Editing a minibinder against a response regulator receiver domain

The target was a response regulator receiver domain-containing protein from Actinomycetes: MIRVVVVDDEPMVCAHLRTILGATDDVRVVDEAFDGAAAVEAVIRHRPDVVLLDLRMPGVDGLTALGRIARLTHRPAVVVLTTFDADEYVLRALRAGAAGFLLKSTRPGDLIGLVRVAADGHTVLSPQATQRLVSAAGRQDAGRDRARAACSAT

The starting binder had 64 residues: MEIYYLLIRKVKNMDKEDKLIVLKALSKHLGGKRVIYKGKDDELYEQAKEVKKEADEKYEEYAN

Computed backbone of the complex, before any changes:
């Protein structure tokens, strides 16, 4: 049994994800959280295998929650749900310990399969997340060129 | 598979810490793809294997 916590500030999104995952015999949503603080509490209480986490929430934001969850002894695989608003979120989430990235529009069958893959310890990188990492690398290249021109690095 | 090769090439432009984070994430992703493709799509299975090998080699190169 794969135990999942879903985290999104919109209760209807959490209910939708519960319905999709509940159509299985091996995946169960054990709690819903509607902000980052509640997400951390739910993970401590339930010790899930997977967390589906929206990064864009009021209050304790998703990146903060991700960082706190990643430091827990019994840390789950945290898969970020996103609309890919900014290139830097993918790299920042990976730095914080994310196990993957999915679009909120991911088809139900694909979502179920990707939750199983994350529970097995693999990373999930949608093509969109991969593209964002390529773009982020391009921005570091431009910054590195300016720094190299002025830098005395060894 | 083209997007993953592009990422491996672009990673050289990142900080060492970011290079290692991104290459590890990509390697783990391609490991999952190999599991999914095994027995279902031999071409995609072999492509995922090849790209994973390259990501792992670059990881070891930068980890030194």
């Amino acid at each position: 049994m794969i135990r999942v916590v879903v985290v999104d500030d919109e209760p209807m999104v959490c209910a939708h994800l519960r319905t999709i995952l509940g159509a299985t015999d091996d995946v169960r949503v054990v709690d819903e959280a509607f902000d980052g603080a509640a997400a951390v509490e739910a993970v401590i209480r339930h010790r899930p295998d997977v967390v589906l986490l929206d990064l864009r929430m009021p209050g304790v934001d998703g990146l903060t929650a991700l960082g706190r969850i990643a430091r827990l002894t019994h840390r789950p695989a945290v898969v970020v749900l996103t609309t890919f608003d900014a290139d830097e979120y993918v790299l920042r989430a990976l730095r914080a310990g994310a196990a993957g990235f999915l679009l909120k529009s991911t088809r139900p069958g694909d979502l179920i399969g990707l939750v199983r893959v994350a529970a097995d310890g693999h990373t999930v990188l949608s093509p969109q997340a991969t593209q964002r990492l390529v773009s982020a690398a391009g921005r570091q290249d431009a910054g590195r060129d300016r720094a190299r021109a002025a830098c005395s690095a060894t | 598979m083209e997007i993953y090769y592009l990422l491996i090439r672009k990673v050289k432009n990142m900080d060492k810490e970011d290079k290692l984070i991104v290459l590890k994430a990509l390697s783990k992703h391609l490991g999952g793809k190999r599991v999914i493709y095994k027995g279902k799509d031999d071409e995609l299975y072999e492509q995922a294997k090849e790209v994973k090998k390259e990501a792992d080699e670059k990881y070891e190169e930068y980890a030194n």

The site was largely helical. The binder's first helix lay against target Thr130, Gln131, Leu133 and Val134, and the loop after it reached target Ala137, Gln140 and Arg144. Its second helix ran from target Leu91, Leu94 and Arg95 to the target loop spanning His122 to Leu125. Every structure and binding effect here was computed, and none was measured. Each round edited the parent sequence, meaning the best binder so far.

Round 1. Ile3→Lys, Lys10→Ala and Asn13→Tyr made the modelled interaction far weaker. In the first helix, Ile3 had rested on target Thr130 and Gln131, Lys10 had grazed Val134, and Asn13 had met Asp141 and Arg144. The variant had no reliable placement, and no single edit could be blamed.

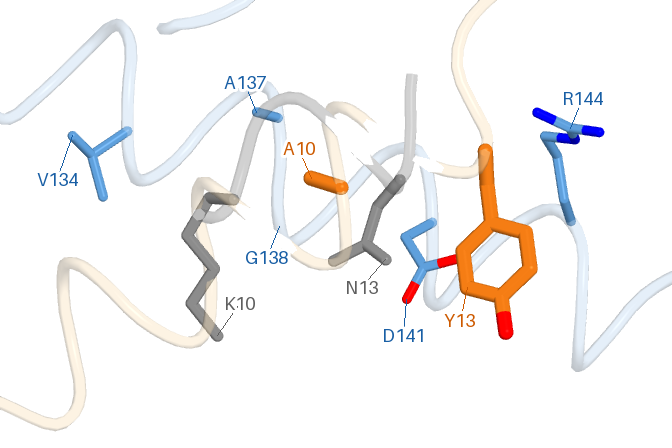
Asn13→Tyr and Lys10→Ala near target Val134, Asp141 and Arg144, with old side chains gray, new ones orange and target residues blue. The close-ups each come from a single predicted structure, whose polar contacts are dashed; only those that persist from model to model count as bonds in the text.

Round 2. Ile3→Lys, Met14→Phe and Asp56→Asn were predicted to be very harmful. Loop residue Met14 had touched target Ala137 and Gln140, while Asp56, in the third helix, had no lasting contact. Docking again became uncertain, casting suspicion on the shared lysine.

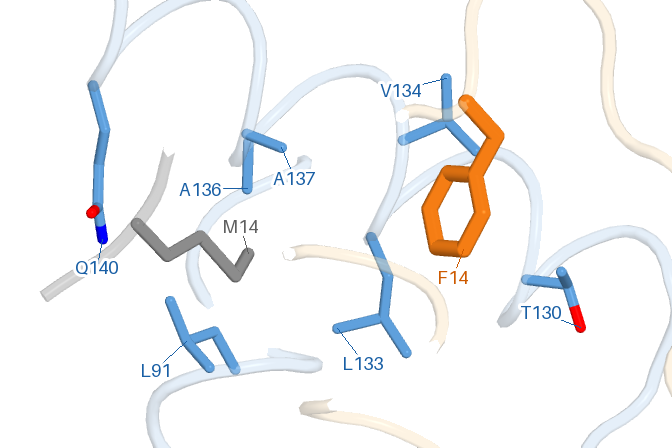
Met14→Phe, overlaid on the parent pose, with target Leu91, Ala137 and Gln140.

Round 3. With Asp18→Asn, Ile21→Lys and Leu26→Glu, the design was far less likely to bind, by the model. In the second helix, Asp18 had formed a salt bridge with target Arg95, Ile21 had covered Leu94 and Arg95, and Leu26 had brushed Leu125. Removing the acid and charging two hydrophobic positions plausibly explained why no convincing complex emerged.

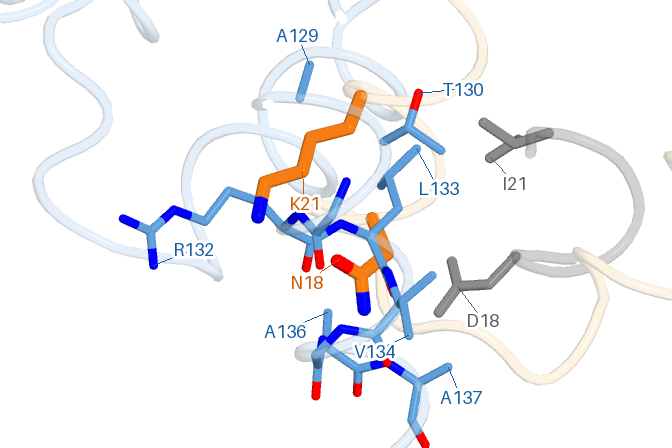
Asp18→Asn and Ile21→Lys, overlaid on the parent pose, with target Ala129 through Ala137.

Round 4. Asn13→Tyr with Met14→Phe was predicted to be harmless. Tyr13 lay against target Ala137 and Asp141, and Phe14 added Leu91 and Ala136, but both positions lost their backbone hydrogen bonds with Arg144. Gains and losses may have cancelled, and the parent sequence stayed.

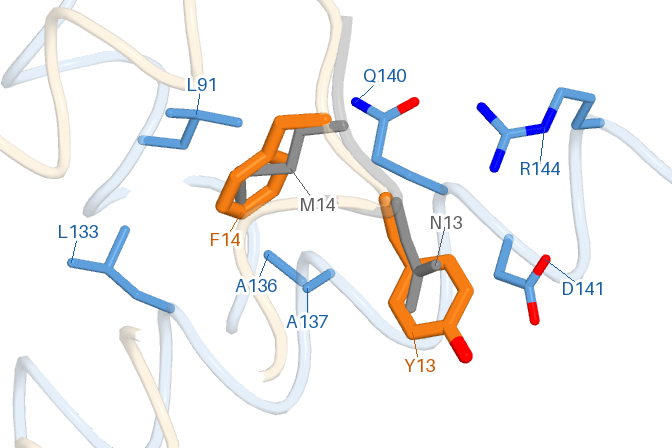
Met14→Phe and Asn13→Tyr with target Leu91, Ala136, Ala137 and Asp141.

Round 5. Ile3→Lys and Lys10→Ala sharply weakened the modelled interaction. The binder had no dependable position even with Asn13 intact. Because Lys10 had only skimmed the target, losing the isoleucine against target Thr130 and Gln131 seemed the likelier cause.

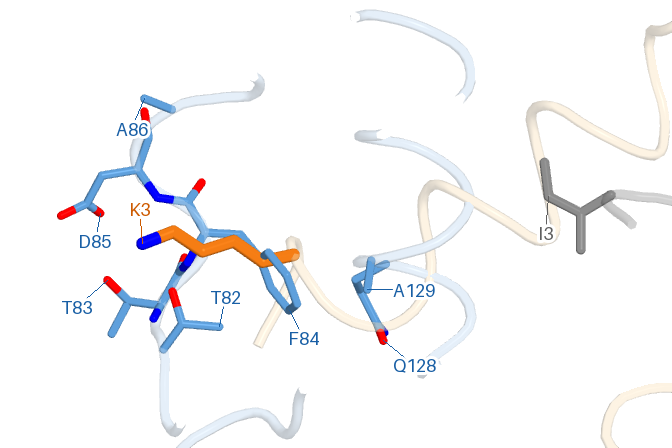
Ile3→Lys, overlaid on the parent pose, with target Phe84, Gln128 and Ala129.

Round 6. Pairing Ile3→Lys with Met14→Phe was also predicted to be very harmful. No trustworthy contacts could be read. Phe14 had been tolerated in round 4, which again pointed to position 3.

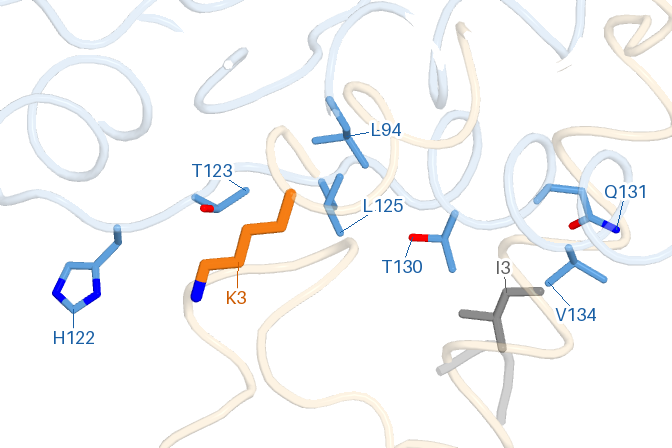
Ile3→Lys, overlaid on the parent pose, with target Thr130, Gln131 and Val134.

Round 7. After Lys10→Phe, Asp15→Tyr and Val22→Pro, the modelled interaction got much weaker. Asp15 had paired with target Arg144, and Val22 had sat on Leu133. Tyrosine lacks that charge and proline tends to break helices, so either could have unsettled the docking, as could the bulky Phe10.

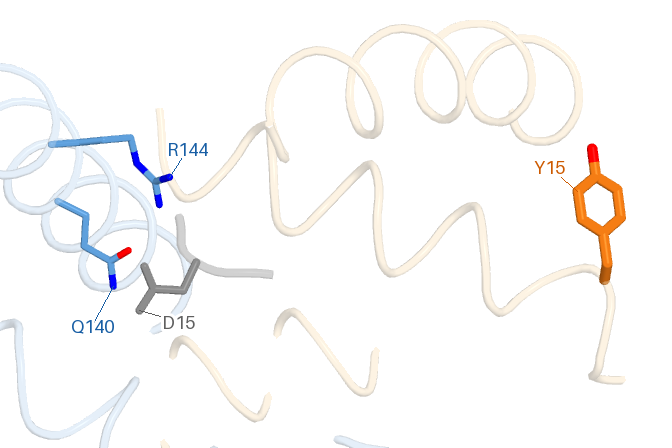
Asp15→Tyr, overlaid on the parent pose, with target Gln140 and Arg144.

Round 8. Lys10→Ala and Asn13→Tyr left predicted binding about level and were not kept. Ala10 touched target Val134, while Tyr13 added Ala137 and retained Asp141 and Arg144. Round 1 differed only by Ile3→Lys, which isolated that edit as the damaging one there.

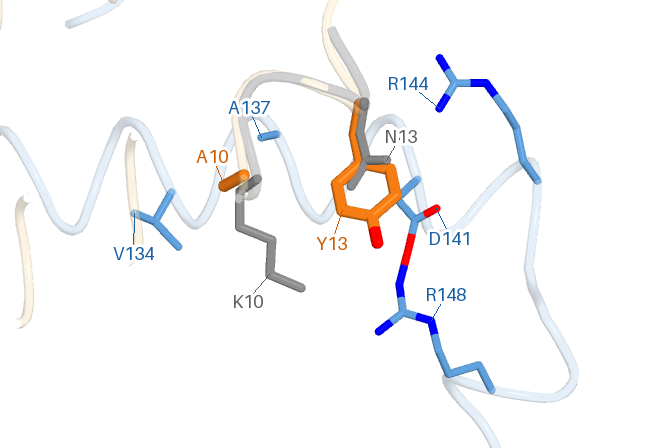
Asn13→Tyr and Lys10→Ala with target Val134, Ala137, Asp141 and Arg144.

Round 9. Glu2→Arg, Asn13→Tyr and Met14→Phe strengthened the modelled interaction, and all three entered the parent sequence. The rings made the same contacts as in round 4, so the difference lay with Arg2, at the start of the first helix. Neither residue at position 2 steadily touched the target, and contacts did not explain the gain.

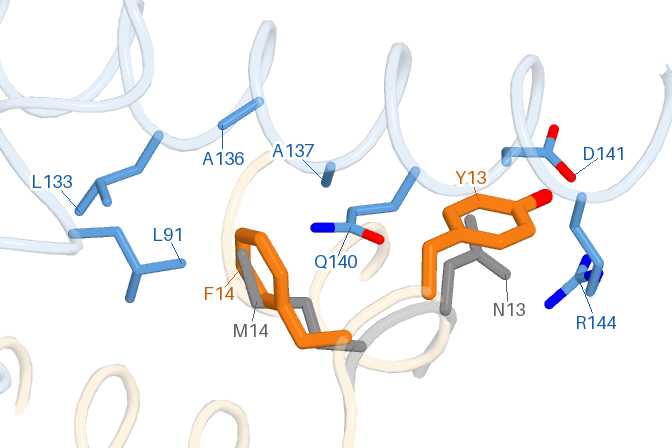
Met14→Phe and Asn13→Tyr with target Leu91, Ala137, Gln140 and Asp141.

Round 10. Ile3→Met, Tyr4→Arg and Ile21→Leu made binding far less likely, by the model. Both isoleucines had been interface residues, and Tyr4 had touched target Thr130 and hydrogen-bonded to the Leu125 backbone. The variant could not be placed with confidence, perhaps because of altered shape or the added positive charge.

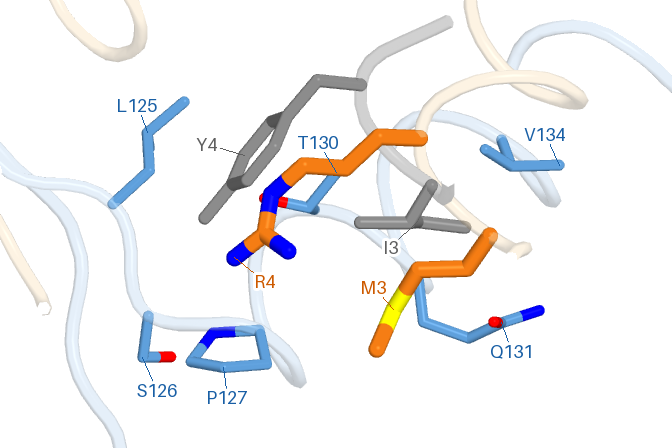
Ile3→Met and Tyr4→Arg with target Leu125, Pro127, Thr130 and Gln131.

Round 11. Leu6→Trp and His29→Tyr were predicted to do considerable harm. Trp6 still met target Val134. Tyr29 lay along target Thr123, Val124 and Leu125 but lacked histidine's hydrogen bonds to that loop's backbone. Those bonds probably mattered, although tryptophan's bulk could also have contributed.

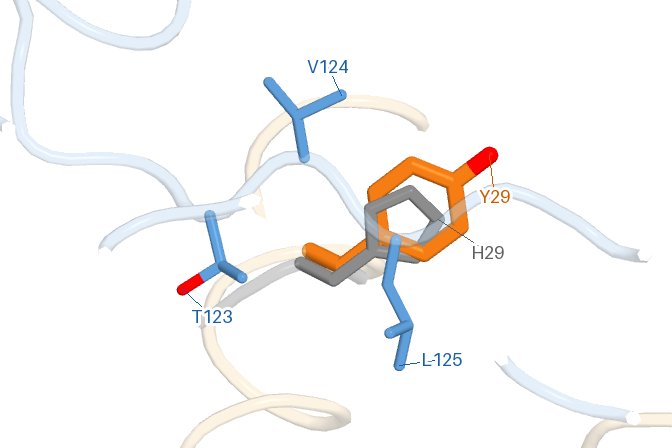
His29→Tyr with target Thr123, Val124 and Leu125.

Round 12. Leu7→Phe with Asp18→Leu gave a much weaker modelled interaction. Leu7 had nestled among target Thr130, Leu133 and Val134, where a ring may have fitted poorly, and leucine at 18 could not pair with the charge of target Arg95. No clear binding arrangement remained.

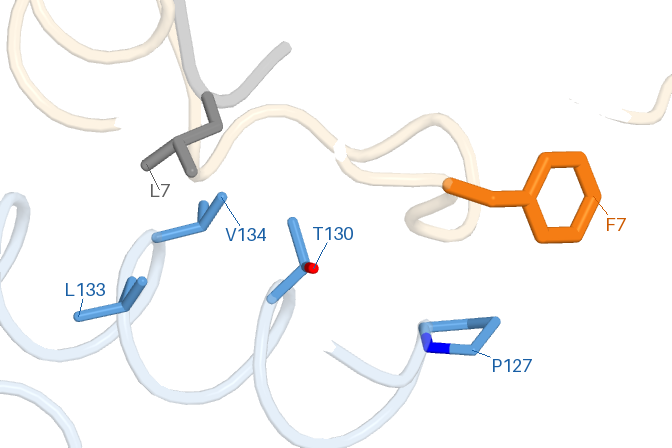
Leu7→Phe, overlaid on the parent pose, with target Thr130, Leu133 and Val134.

Round 13. Tyr13→Asn and Glu54→Leu were predicted to be helpful, and both were carried forward. The restored asparagine hydrogen-bonded to the backbone of target Ala137 and recovered the backbone bond with Arg144. Leu54, in the third helix, made no steady target contact. The bonds offered an explanation, but the edits were not separated.

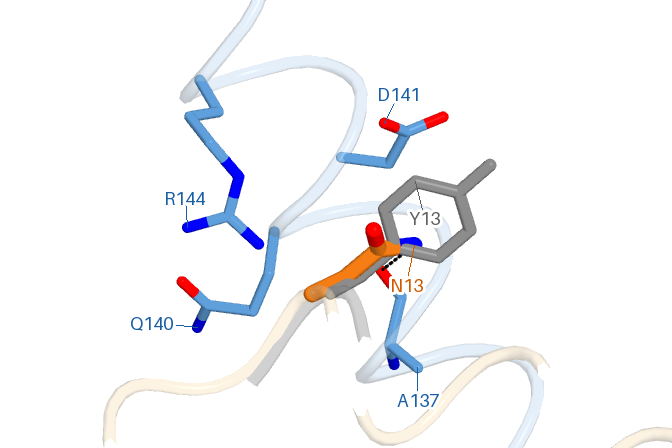
Tyr13→Asn with target Ala137, Asp141 and Arg144.

Round 14. With Lys12→Tyr and Ala25→Ser, the modelled interaction became far weaker. The binder shifted: position 12 lost its faint touch on target Arg144, position 25 left Leu94, and binder Val22 left Leu133. A polar hydroxyl may have suited the leucine surface less well than alanine's methyl group.

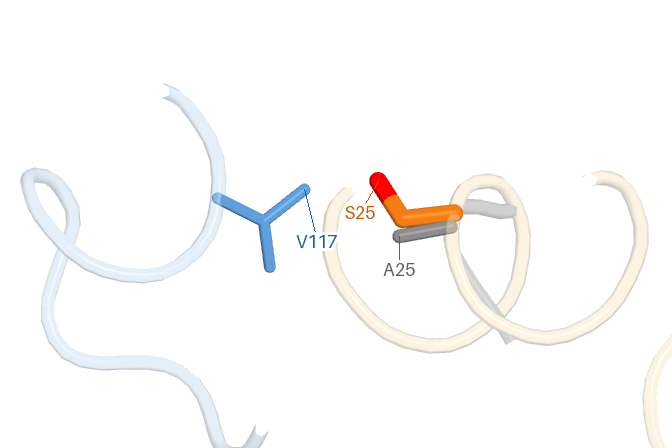
Ala25→Ser with target Val117, the old binder overlaid on the new pose.

Round 15. Asp18→Glu and Ile21→Val left the design much less likely to bind, by the model. Yet Glu18 kept the salt bridge to target Arg95, Val21 still met Leu94 and Arg95, and binder Glu17 gained its own bridge to that arginine. The contacts did not account for the drop.

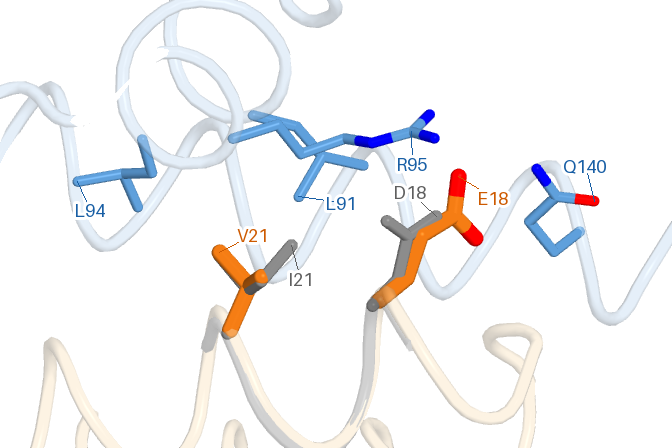
Asp18→Glu and Ile21→Val with target Leu91, Leu94 and Arg95.

Round 16. Tyr4→Glu and His29→Asn made the modelled interaction stronger and joined the parent sequence. Position 4 gave up its contact with target Thr130. Asn29 kept a hydrogen bond to the backbone of target Leu125 and bonded with Thr123 backbone to backbone. A compact polar residue may have fitted that loop better, though Glu4 could have shared the credit.

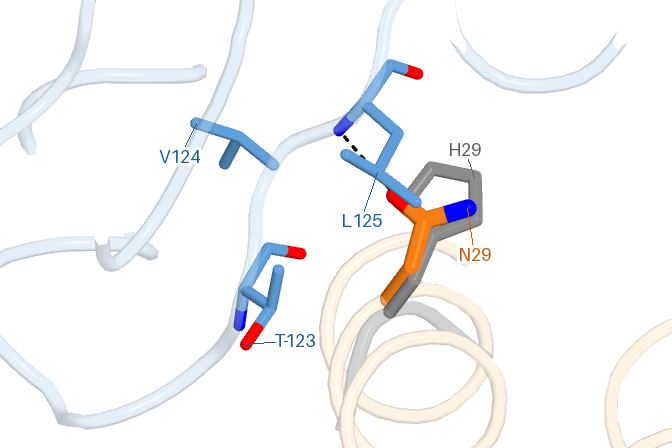
His29→Asn with target Thr123, Val124 and Leu125.

Round 17. Ile3→Thr and Leu7→Val were predicted to be strongly harmful. Together, the old side chains had covered target Thr130, Gln131, Leu133 and Val134. The smaller replacements left the binder's position in doubt, probably because they filled that surface less well.

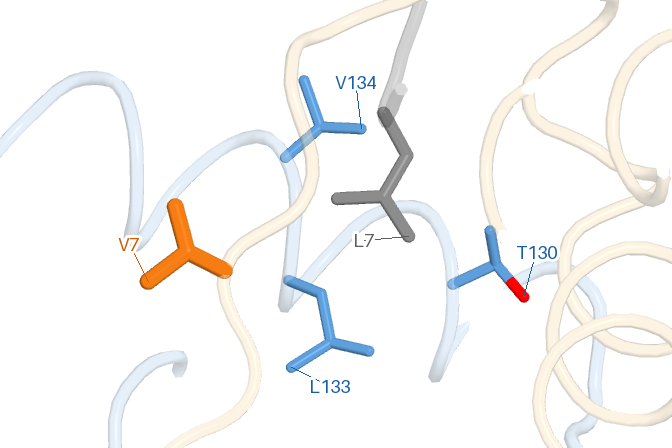
Leu7→Val, overlaid on the parent pose, with target Thr130, Leu133 and Val134.

Round 18. Ile3→Lys with Asn13→Tyr was predicted to be harmless but was not adopted. Lys3 touched only target Gln131, Tyr13 lost the hydrogen bond to Ala137, and binder Lys19 came near the like charge of target Arg144. The cost of Lys3 thus seemed to depend on the surrounding sequence, and this parent may have been better anchored elsewhere.

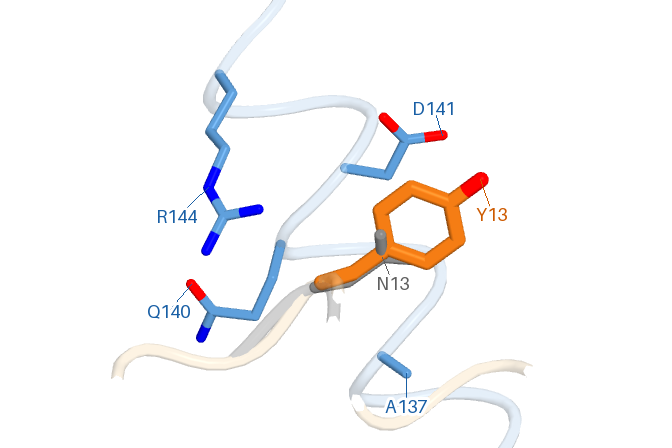
Asn13→Tyr with target Ala137, Asp141 and Arg144.

The best design came from round 16 and carried Glu2→Arg, Tyr4→Glu, Met14→Phe, His29→Asn and Glu54→Leu. Its interface was confidently predicted, and its modelled interaction was far stronger than at the start.

Its sequence was: MRIEYLLIRKVKNFDKEDKLIVLKALSKNLGGKRVIYKGKDDELYEQAKEVKKLADEKYEEYAN

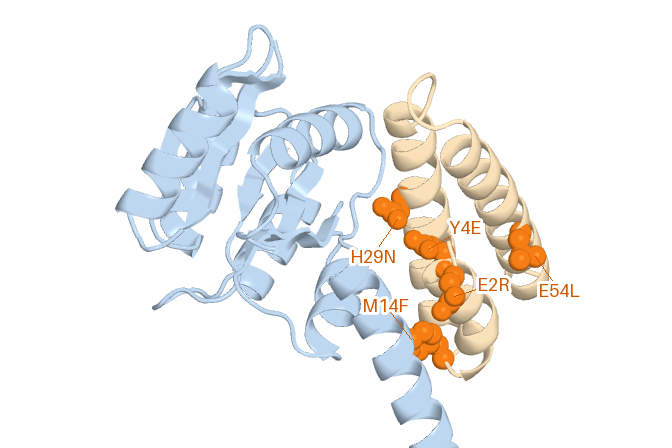
The final complex, with the target pale blue, the binder pale orange and side chains changed from the start as orange spheres.

The predictions favored hydrophobic side chains on two target patches. Binder Ile3, Leu6, Leu7 and Val22 covered the surface around target Leu133 and Val134, while binder Ile21 and Ala25 covered target Leu94. Between the patches, binder Phe14 spanned target Leu91 and Ala137, and farther along, binder Val35 and Ile36 met target Val117. The favored polar residues were short: Asp18 paired with target Arg95, and asparagines at 13 and 29 bonded to the target's backbone. Arg2 helped without a steady contact.

The predictions disfavored variants that resized Leu7, altered Asp18 and Ile21, or placed proline at 22, serine at 25 or tyrosine at 29, although each of these came with other edits. Lysine at position 3 was tolerated only in the improved parent, which left isoleucine the safer choice.